# Fitting an antibody to a UPF0033 domain

The surface this antibody covers is part helix and part loop. Leucines, an isoleucine, a valine, a cysteine, a proline and a phenylalanine give it a greasy patch, accompanied by lysines, aspartates and other polar side chains. It belongs to a UPF0033 domain-containing protein from Betaproteobacteria.

Target sequence: MSEKHSYVLEVDASGLVCPLPILKAKKALSTIESGQVLKVITTDKNAIKDFQAFSAQTKNELVAQEVLGASTVHYLKRR

Starting antibody Fv: VH: EVQLVQSGAEVKKPGSSVKVSCKASGGTFRDHSFSWVRQAPGQGLEWMGVIRTFIGRTNYAQKFQGRVTITADESTSTAYMELSSLRSEDTAVYYCAREDYSDDRISLVYWGQGTLVTVSS VL: NFMLTQPHSVSESPGKTVTISCTRSSGSIGSQPVQWYQQRPGSAPTTVIYENSKRMSGVPDRFSGSIDSSSNSASLTISGLKTEDEADYYCQSYDEIEYIWVFGGGTKLTVL

The predicted pose of the binder on its target:
């Protein structure tokens, strides 16, 4: 499968439950530069709406969310 | 050091509402989630709900759905729990509690001192 | 939802060892960490064990926590019992499906 979105850092939050994927993503975003993209992999059923809420509250742009079987991949651009 | 300091005891009439505060210190307020737990006289601990401040979401135990509202004010580092339509069975000590996180785990670890709410006619 | 079941009361003599059980009704006890709280009369709960077996700062090493997947339970063990250990003890864990915290019913420890 080809990668649709570029990113500089990938975080595997598979198996983690709310709120841990968000907290892990927040920590990772602090390590990249403004305008760079973080890829986050989740399996938690709340993750889709949690990342939407996180993006809206923090102004880190949610570039895409892609459901891949049991996983969802979130692409966040650091503000 | 993490501290959770709650508002003082309250006496309420049936049918009224109570709003209990929990001022948090020690860490960044919006990085944490705050739960409310109550304990009726002689009874065990009963979880009521949580606010996850960093995403602005609440989740309530089904028993309290429709009567409880949990909020947070980041500017004052304070969480609130409001319980409406009070009955005598709501007489209890109400505690706030804060989550603690490791990389892969979540624990409910830090407790406020408790707030006695007495509902009497 | 799952329940956490504890014995209603336990008692033991000073200097001895007591174990308080906490059995999970459905799903695995190991799926989420277990906490243990001590509550003395008239006081707020305080955490003694978190993440199954980690002691909170200031808790004596005679307190220990463990989990057992075969019985689907957690245990709080207190060795060298002292009279100040007399309290109510609650286990607690996270329901990862409903995103709620679940408490055990509590165990009254009497030190005779």
């Amino acid at each position: 499968m080809s990668e649709k979105h570029s990113y500089v850092l990938e975080v595997d939050a598979s198996g983690l439950v709310c709120p841990l994927p968000i907290l892990k993503a927040k920590k990772a975003l602090s390590t990249i530069e403004s305008g760079q993209v973080l890829k986050v992999i989740t399996t938690d059923k709340n993750a889709i709406k949690d990342f939407q809420a996180f993006s809206a509250q923090t102004k880190n742009e949610l570039v895409a969310q892609e459901v891949l079987g049991a996983s969802t991949v979130h692409y966040l651009k650091r503000r | 050091e993490v501290q959770l300091v709650q508002s003082g005891a309250e006496v309420k009439k049936p049918g009224s509402s109570v709003k209990v505060s929990c001022k948090a210190s020690g860490g960044t307020f919006r990085d944490h989630s705050f739960s409310w737990v109550r304990q009726a006289p002689g009874q065990g601990l009963e979880w009521m709900g949580v606010i996850r401040t960093f995403i602005g979401r609440t989740n309530y135990a089904q028993k309290f759905q429709g009567r409880v509202t949990i909020t947070a004010d980041e500017s004052t580092s304070t969480a609130y729990m409001e319980l409406s339509s009070l009955r005598s069975e709501d007489t209890a000590v109400y505690y706030c509690a804060r989550e603690d996180y490791s990389d892969d785990r979540i624990s409910l670890v830090y407790w406020g001192q408790g707030t006695l709410v007495t509902v009497s006619s | 939802n799952f329940m956490l079941t504890q014995p209603h009361s336990v008692s033991e003599s000073p200097g001895k060892t007591v174990t308080i059980s906490c059995t999970r009704s459905s799903g695995s006890i190991g799926s989420q960490p277990v906490q243990w709280y001590q509550q003395r009369p008239g006081s707020a709960p305080t955490t003694v064990i978190y993440e199954n077996s980690k002691r909170m700062s200031g808790v004596p090493d005679r307190f220990s926590g463990s989990i057992d997947s075969s019985s689907n339970s957690a245990s709080l063990t207190i060795s060298g019992l002292k009279t100040e250990d007399e309290a109510d003890y609650y286990c607690q864990s996270y329901d990862e499906i409903e995103y709620i915290w679940v408490f055990g019913g509590g165990t009254k420890l009497t030190v005779l």

Residues are numbered sequentially along each chain, not by an antibody scheme. All structures and binding outcomes here are computed, and none has been checked by experiment.

At the start, the VH loops cover the greasy patch around target P19 and make salt bridges to target K26 and D50. The third VL loop, CDR-L3, meets target V17, C18 and the stretch from D44 to N46. Each variant is built on the best design so far and compared with it.

## VH F54->I

With VH F54->I, computed binding goes up. The CDR-H2 phenylalanine lies against target P19, I22 and L23, while isoleucine meets target I22, L23 and F54. A backbone hydrogen bond to target Q57 passes from VH T53 to VH I55, and VL Y99 gains a hydrogen bond to target N46. The smaller, branched side chain may fit these helices better. The swap is kept.

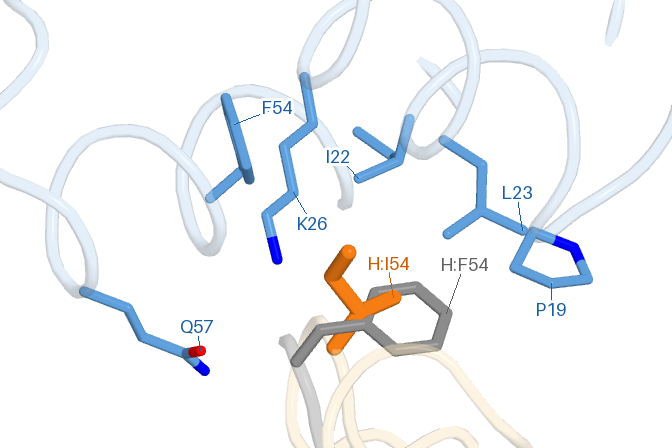
VH F54->I near target P19, I22, L23 and F54, with the old side chain gray, the new one orange and target residues blue. Each close-up shows one of several predicted models, with close polar atoms joined by dashes; the text goes by what most predictions agree on, which may be fewer bonds.

## VH R57->A

VH R57->A leaves predicted binding about the same. Arginine touches target N46 and forms a salt bridge with target D50, whereas alanine has no lasting contact. The bridge may contribute little, since pairing charges means stripping water from both. Arginine stays.

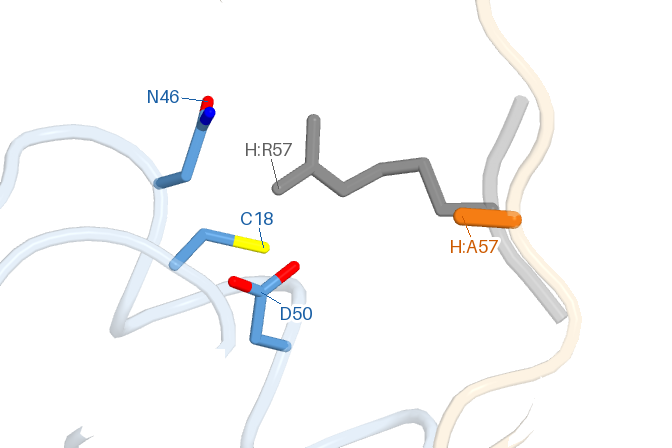
VH R57->A beside target C18, N46 and D50.

## VH D104->T and VL P33->A

The variant with VH D104->T and VL P33->A is predicted to bind better. VH position 104 rests on target L16 before and after, and neutral threonine plausibly suits a leucine better than aspartate does. VL position 33 has no stable target contact in either form, though it could act indirectly. Both swaps carry forward.

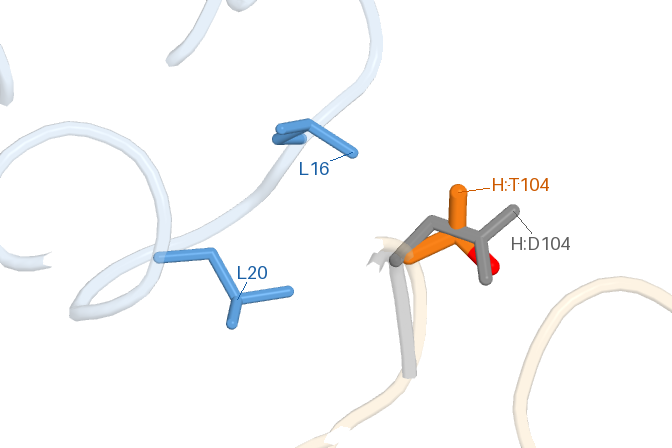
VH D104->T next to target L16 and L20.

## VH R30->H, I54->W and R105->L

Combining VH R30->H, I54->W and R105->L brings a large predicted loss. Histidine gives up the hydrogen bond to target Q57, and tryptophan keeps target I22 but loses target F54. VH position 105 only grazes target L20 either way. Nearby VH R52 and I55 also lose contacts, so tryptophan may crowd CDR-H2, but its effect is not isolated. The variant is dropped.

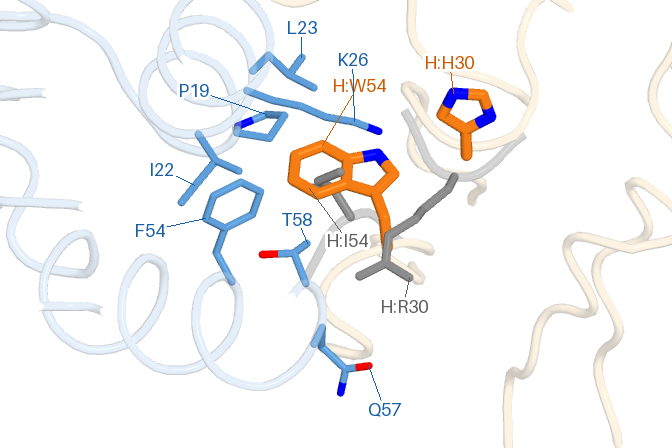
VH I54->W and R30->H with target I22, K26, F54 and Q57.

## VH D31->W

Computed binding holds roughly steady after VH D31->W. Tryptophan still touches target L23 and K26 and adds target F54, but the K26 salt bridge goes. VH R30 also loses its hydrogen bond, and VH I54 its contacts with target I22 and F54. Gains and losses may cancel, and aspartate remains.

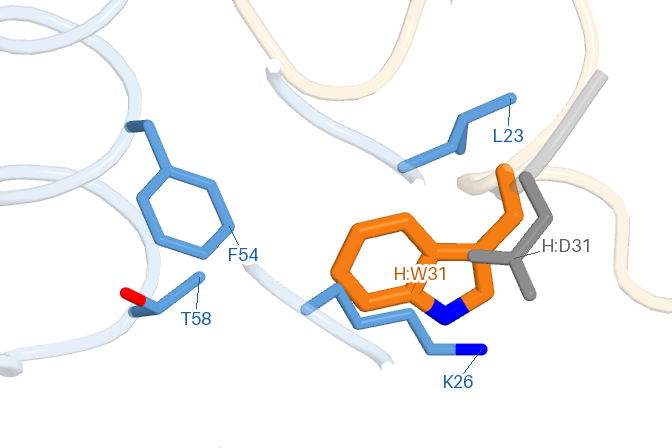
VH D31->W among target L23, K26 and F54.

## VL A33->P and Y99->K

Together, VL A33->P and Y99->K are expected to reduce affinity. Tyrosine spreads across target C18, D44, K45 and N46 and hydrogen-bonds to D44; lysine offers only a salt bridge to that aspartate. VL Y94 and I97 lose interactions too. A charge pair seems poor compensation, although the restored proline, still without a firm target contact, may share the blame. Neither swap is kept.

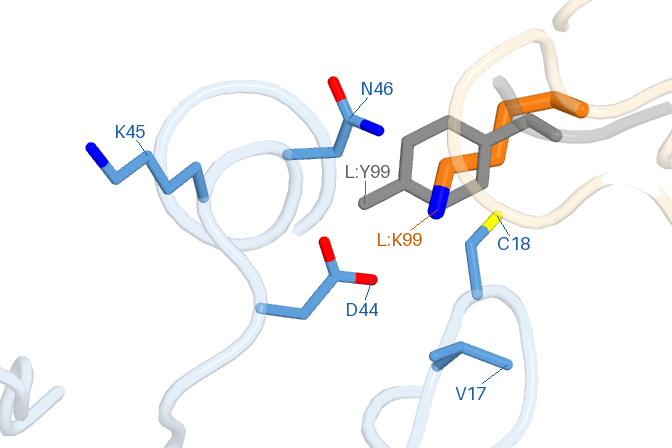
VL Y99->K facing target C18, D44, K45 and N46.

## VH R52->K, VH Y101->R and VL E96->D

Computed binding goes down sharply with VH R52->K, VH Y101->R and VL E96->D. Lysine adds a hydrogen bond to the backbone of target C18, and aspartate preserves the contact with target V17, though VL Y94 loses its own. Arginine reaches target L20 and L23 but misses P19, which tyrosine covers. Placing a charge on that greasy patch is one plausible cost. All three are discarded.

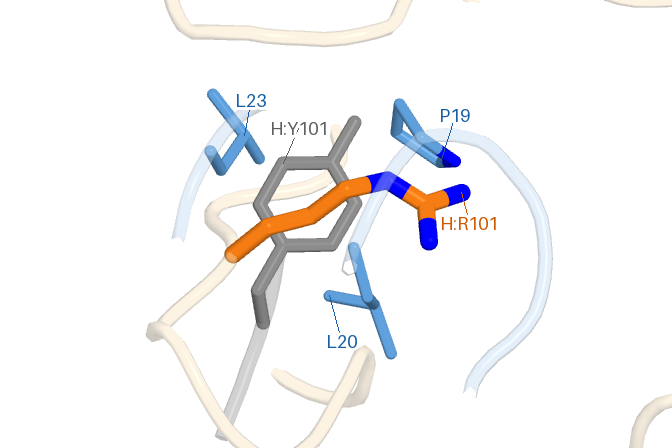
VH Y101->R over target P19, L20 and L23.

## VH Y101->F and T104->G

A design carrying VH Y101->F and T104->G is predicted to bind more weakly. Phenylalanine retains target L20 and L23 but loses P19, and glycine has no side chain to lay against target L16. Thinner coverage at either site could explain the decline, as could a floppier CDR-H3. Tyrosine and threonine stay.

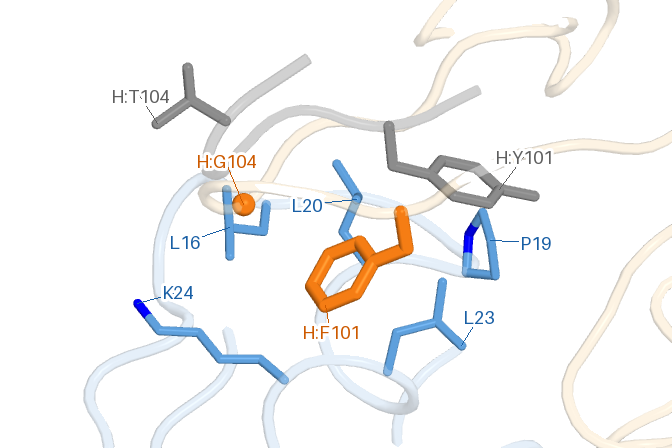
VH Y101->F and T104->G with target L16, P19, L20 and L23.

## VH R30->K and S102->F

Pairing VH R30->K with S102->F gives a steep predicted loss. Lysine does not reproduce arginine's hydrogen bond to target Q57. Serine only brushes target L20, whereas phenylalanine meets target Q57 in a shifted pose, with VH D31, VH I54 and VL Y94 each losing a contact. Making room for the ring may displace the antibody. The pair is set aside.

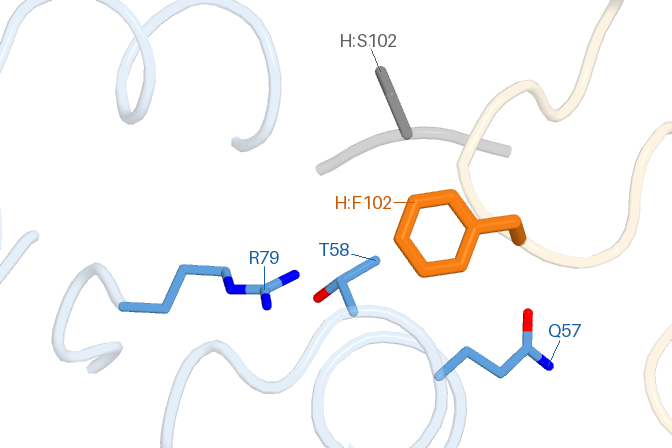
VH S102->F near target Q57, T58 and R79, with the old binder overlaid on the new pose.

## VH R30->Q, R52->G and I106->M

With VH R30->Q, R52->G and I106->M, the antibody is predicted to bind far worse. Glutamine loses the bond to target Q57, glycine scarcely reaches target P19, and methionine touches target L16 in place of L20. The antibody repositions, and VH I55 and Y101 let go of target I22 and P19, respectively. Too much changes to single out a cause, and nothing carries forward.

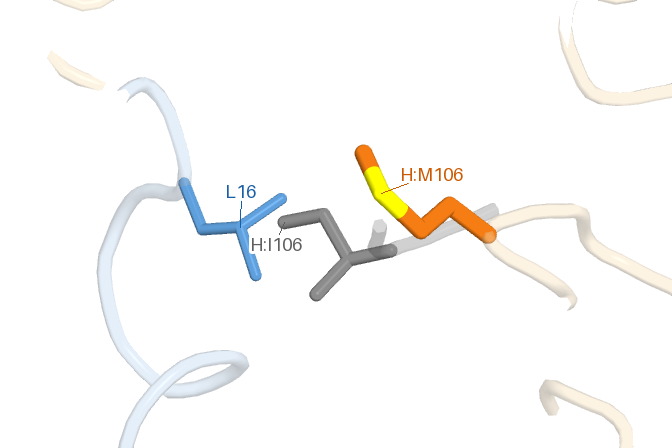
VH I106->M by target L16, with the old binder superimposed on the new pose.

## VL I97->R

VL I97->R makes little difference to computed binding. Both residues hydrogen-bond to target K45 through their own backbone, which probably explains why such different side chains are tolerated. Isoleucine is retained.

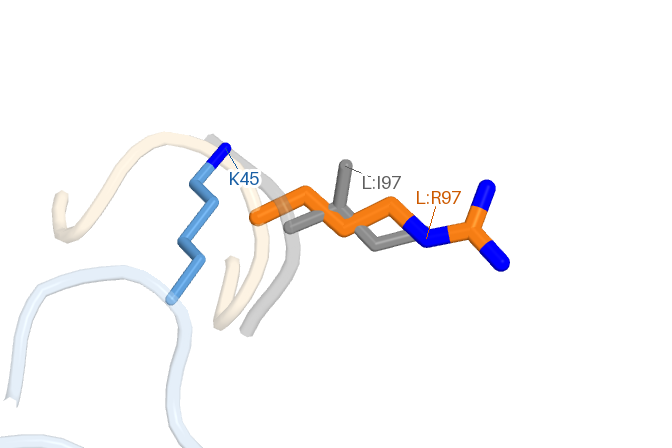
VL I97->R alongside target K45.

## VH R57->H and D103->I

VH R57->H plus D103->I is expected to reduce affinity greatly. Histidine touches target K49 and trades the salt bridge with target D50 for a hydrogen bond. Isoleucine loses aspartate's faint contacts with target L16, L20 and K24, while VH T104 and I106 come off their target leucines. Since alanine is tolerated at VH position 57, the missing bridge is an unlikely explanation; a disturbed CDR-H3 is more plausible. Both swaps are dropped.

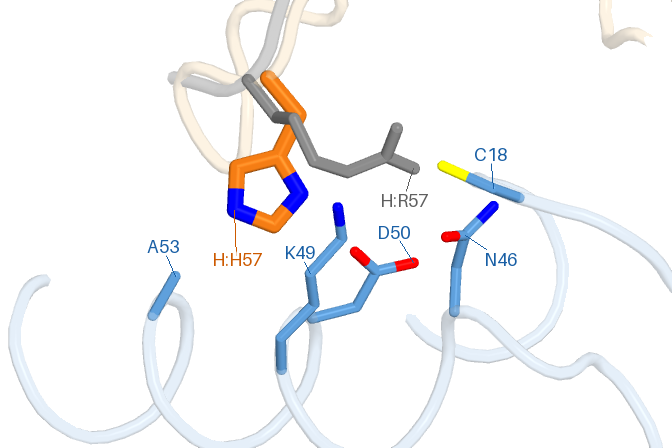
VH R57->H near target N46, K49 and D50.

## VH E99->F

On its own, VH E99->F sends computed binding far down. Glutamate only skims target P19 and phenylalanine makes no persistent contact, so direct interactions explain little. However, VH I106, VL Y94 and VL Y99 all lose some packing, suggesting that glutamate helps position the surrounding loops. It stays.

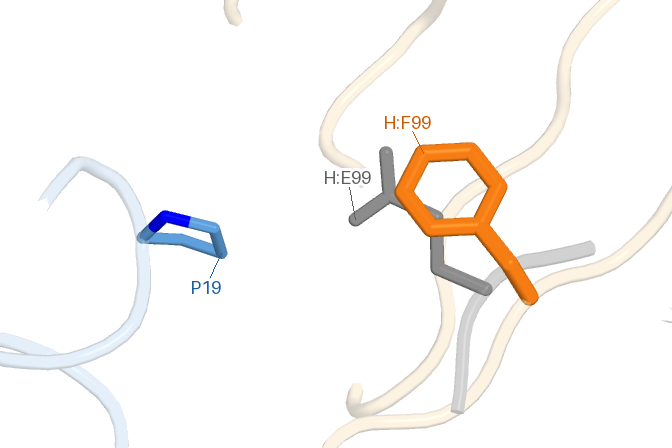
VH E99->F with target P19.

## VH T104->I and R105->F

Predicted binding is essentially unchanged by VH T104->I and R105->F. Isoleucine leans on target L16 as threonine does, and phenylalanine, like arginine, hardly reaches target L20. The greasier side chains apparently find nothing more to cover, and neither is adopted.

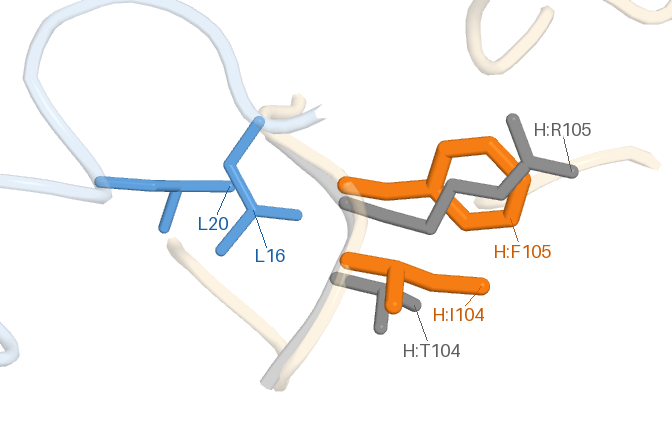
VH T104->I and R105->F beside target L16 and L20.

## VH I55->W and D103->F

The VH I55->W and D103->F variant is predicted to bind much more weakly. Tryptophan keeps isoleucine's packing partners and adds target C18, P19 and A53, plus a hydrogen bond to target D50. Phenylalanine finds target K27. Yet the hydrogen bonds from VH positions 30 and 55 to target Q57 disappear. The wider contact may come with strain, though the contacts alone do not settle this. The variant is rejected.

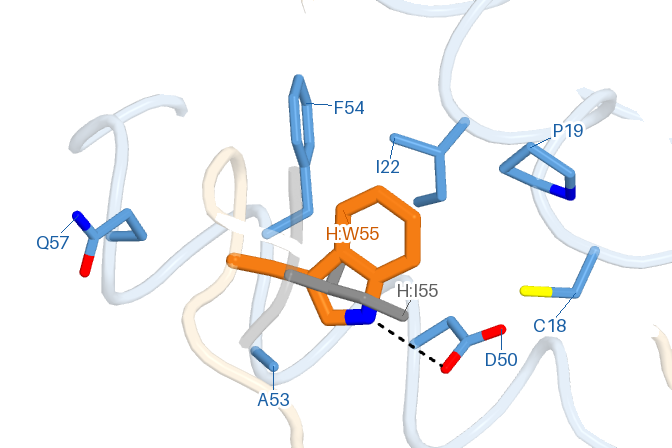
VH I55->W amid target P19, I22, D50, F54 and Q57.

## VH R52->Y, VL Y99->Q and VL I100->V

Making VH R52->Y, VL Y99->Q and VL I100->V yields a predicted gain. The new VH tyrosine sits on target C18, where arginine meets P19. Glutamine gives up target C18 but hydrogen-bonds to target D44 and N46 and still touches K45. VL position 100 has no regular contact before or after. Elsewhere, VH D103 gains a backbone hydrogen bond to target K24, and VH I106 reaches target V17.

A ring for the cysteine and an amide for the polar residues may be a better match, but no single swap can take the credit. All three join the best design so far.

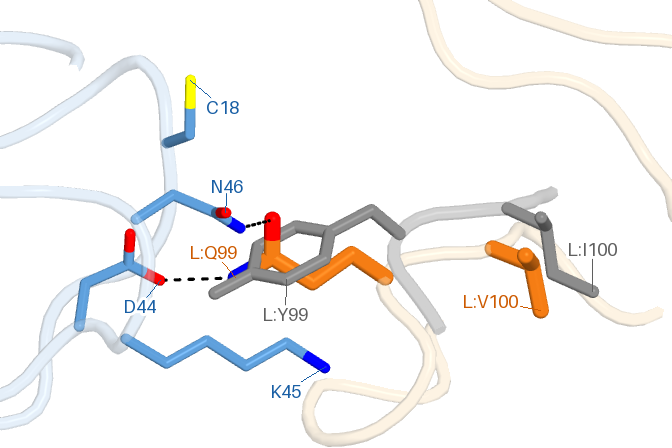
VL Y99->Q and I100->V with target C18, D44, K45 and N46.

## VH I106->E

Computed binding goes down with VH I106->E. Isoleucine nestles against target V17 and L20, while glutamate holds neither, and VH T104, VL Y94 and VL Q99 lose contacts as well. A carboxylate probably prefers water to this nonpolar spot. Isoleucine stays.

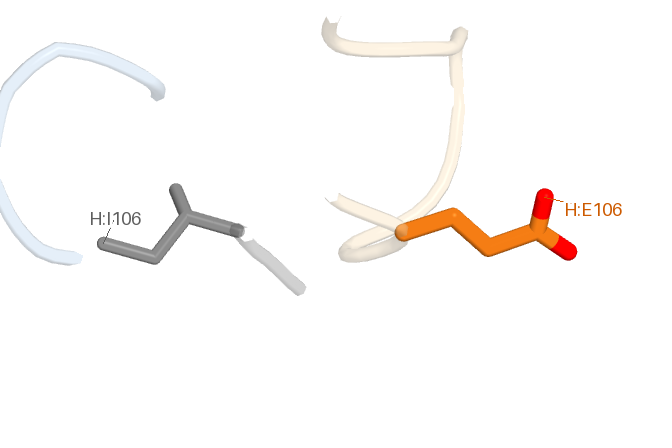
VH I106->E with the old binder laid over the new pose and no target residue near enough to draw.

## The final design

The best design overall carries VH R52->Y, F54->I and D104->T with VL P33->A, Y99->Q and I100->V. It is predicted to bind far more tightly than the start, and its interface is modelled with confidence.

Final sequence: VH: EVQLVQSGAEVKKPGSSVKVSCKASGGTFRDHSFSWVRQAPGQGLEWMGVIYTIIGRTNYAQKFQGRVTITADESTSTAYMELSSLRSEDTAVYYCAREDYSDTRISLVYWGQGTLVTVSS VL: NFMLTQPHSVSESPGKTVTISCTRSSGSIGSQAVQWYQQRPGSAPTTVIYENSKRMSGVPDRFSGSIDSSSNSASLTISGLKTEDEADYYCQSYDEIEQVWVFGGGTKLTVL

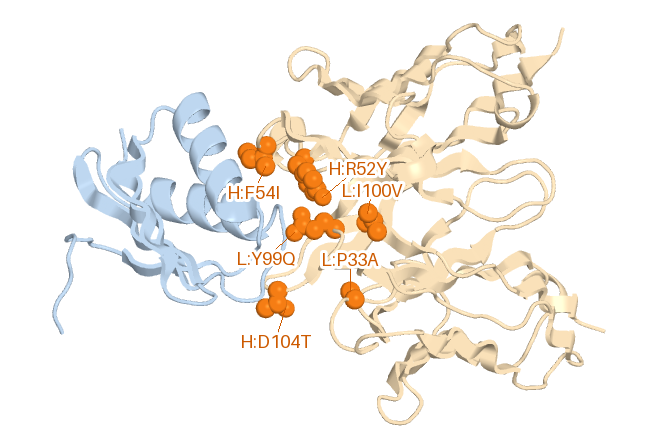
The final complex, with the target pale blue, the binder pale orange and side chains that differ from the start as orange spheres.

## What this target wants

On the greasy patch, the predictions favor uncharged side chains of fitting size. That means isoleucines at VH 54 and 55 against target I22, tyrosine at VH 101 across target P19, L20 and L23, and isoleucine at VH 106 on target V17 and L20. Threonine or isoleucine serves at VH 104. Tyrosines at VH 52 and VL 94 cover target C18 and V17, and every variant that loses the VL Y94 contact is predicted to bind worse.

Among the polar residues, the favored design pairs VL Q99 with target D44 and N46, VH R30 with target Q57, and VH D31 and D103 with target K26 and K24. Many of these preferences rest on combined swaps and remain tentative. Single swaps suggest some freedom at VH 31, VH 57 and VL 97.

The predictions argue against a negative charge at VH 106 and, less directly, against arginine at VH 101, tryptophan at VH 54 or 55, and large greasy residues at VH 102 or 103. They also favor keeping VH E99, which appears to matter despite hardly touching the target.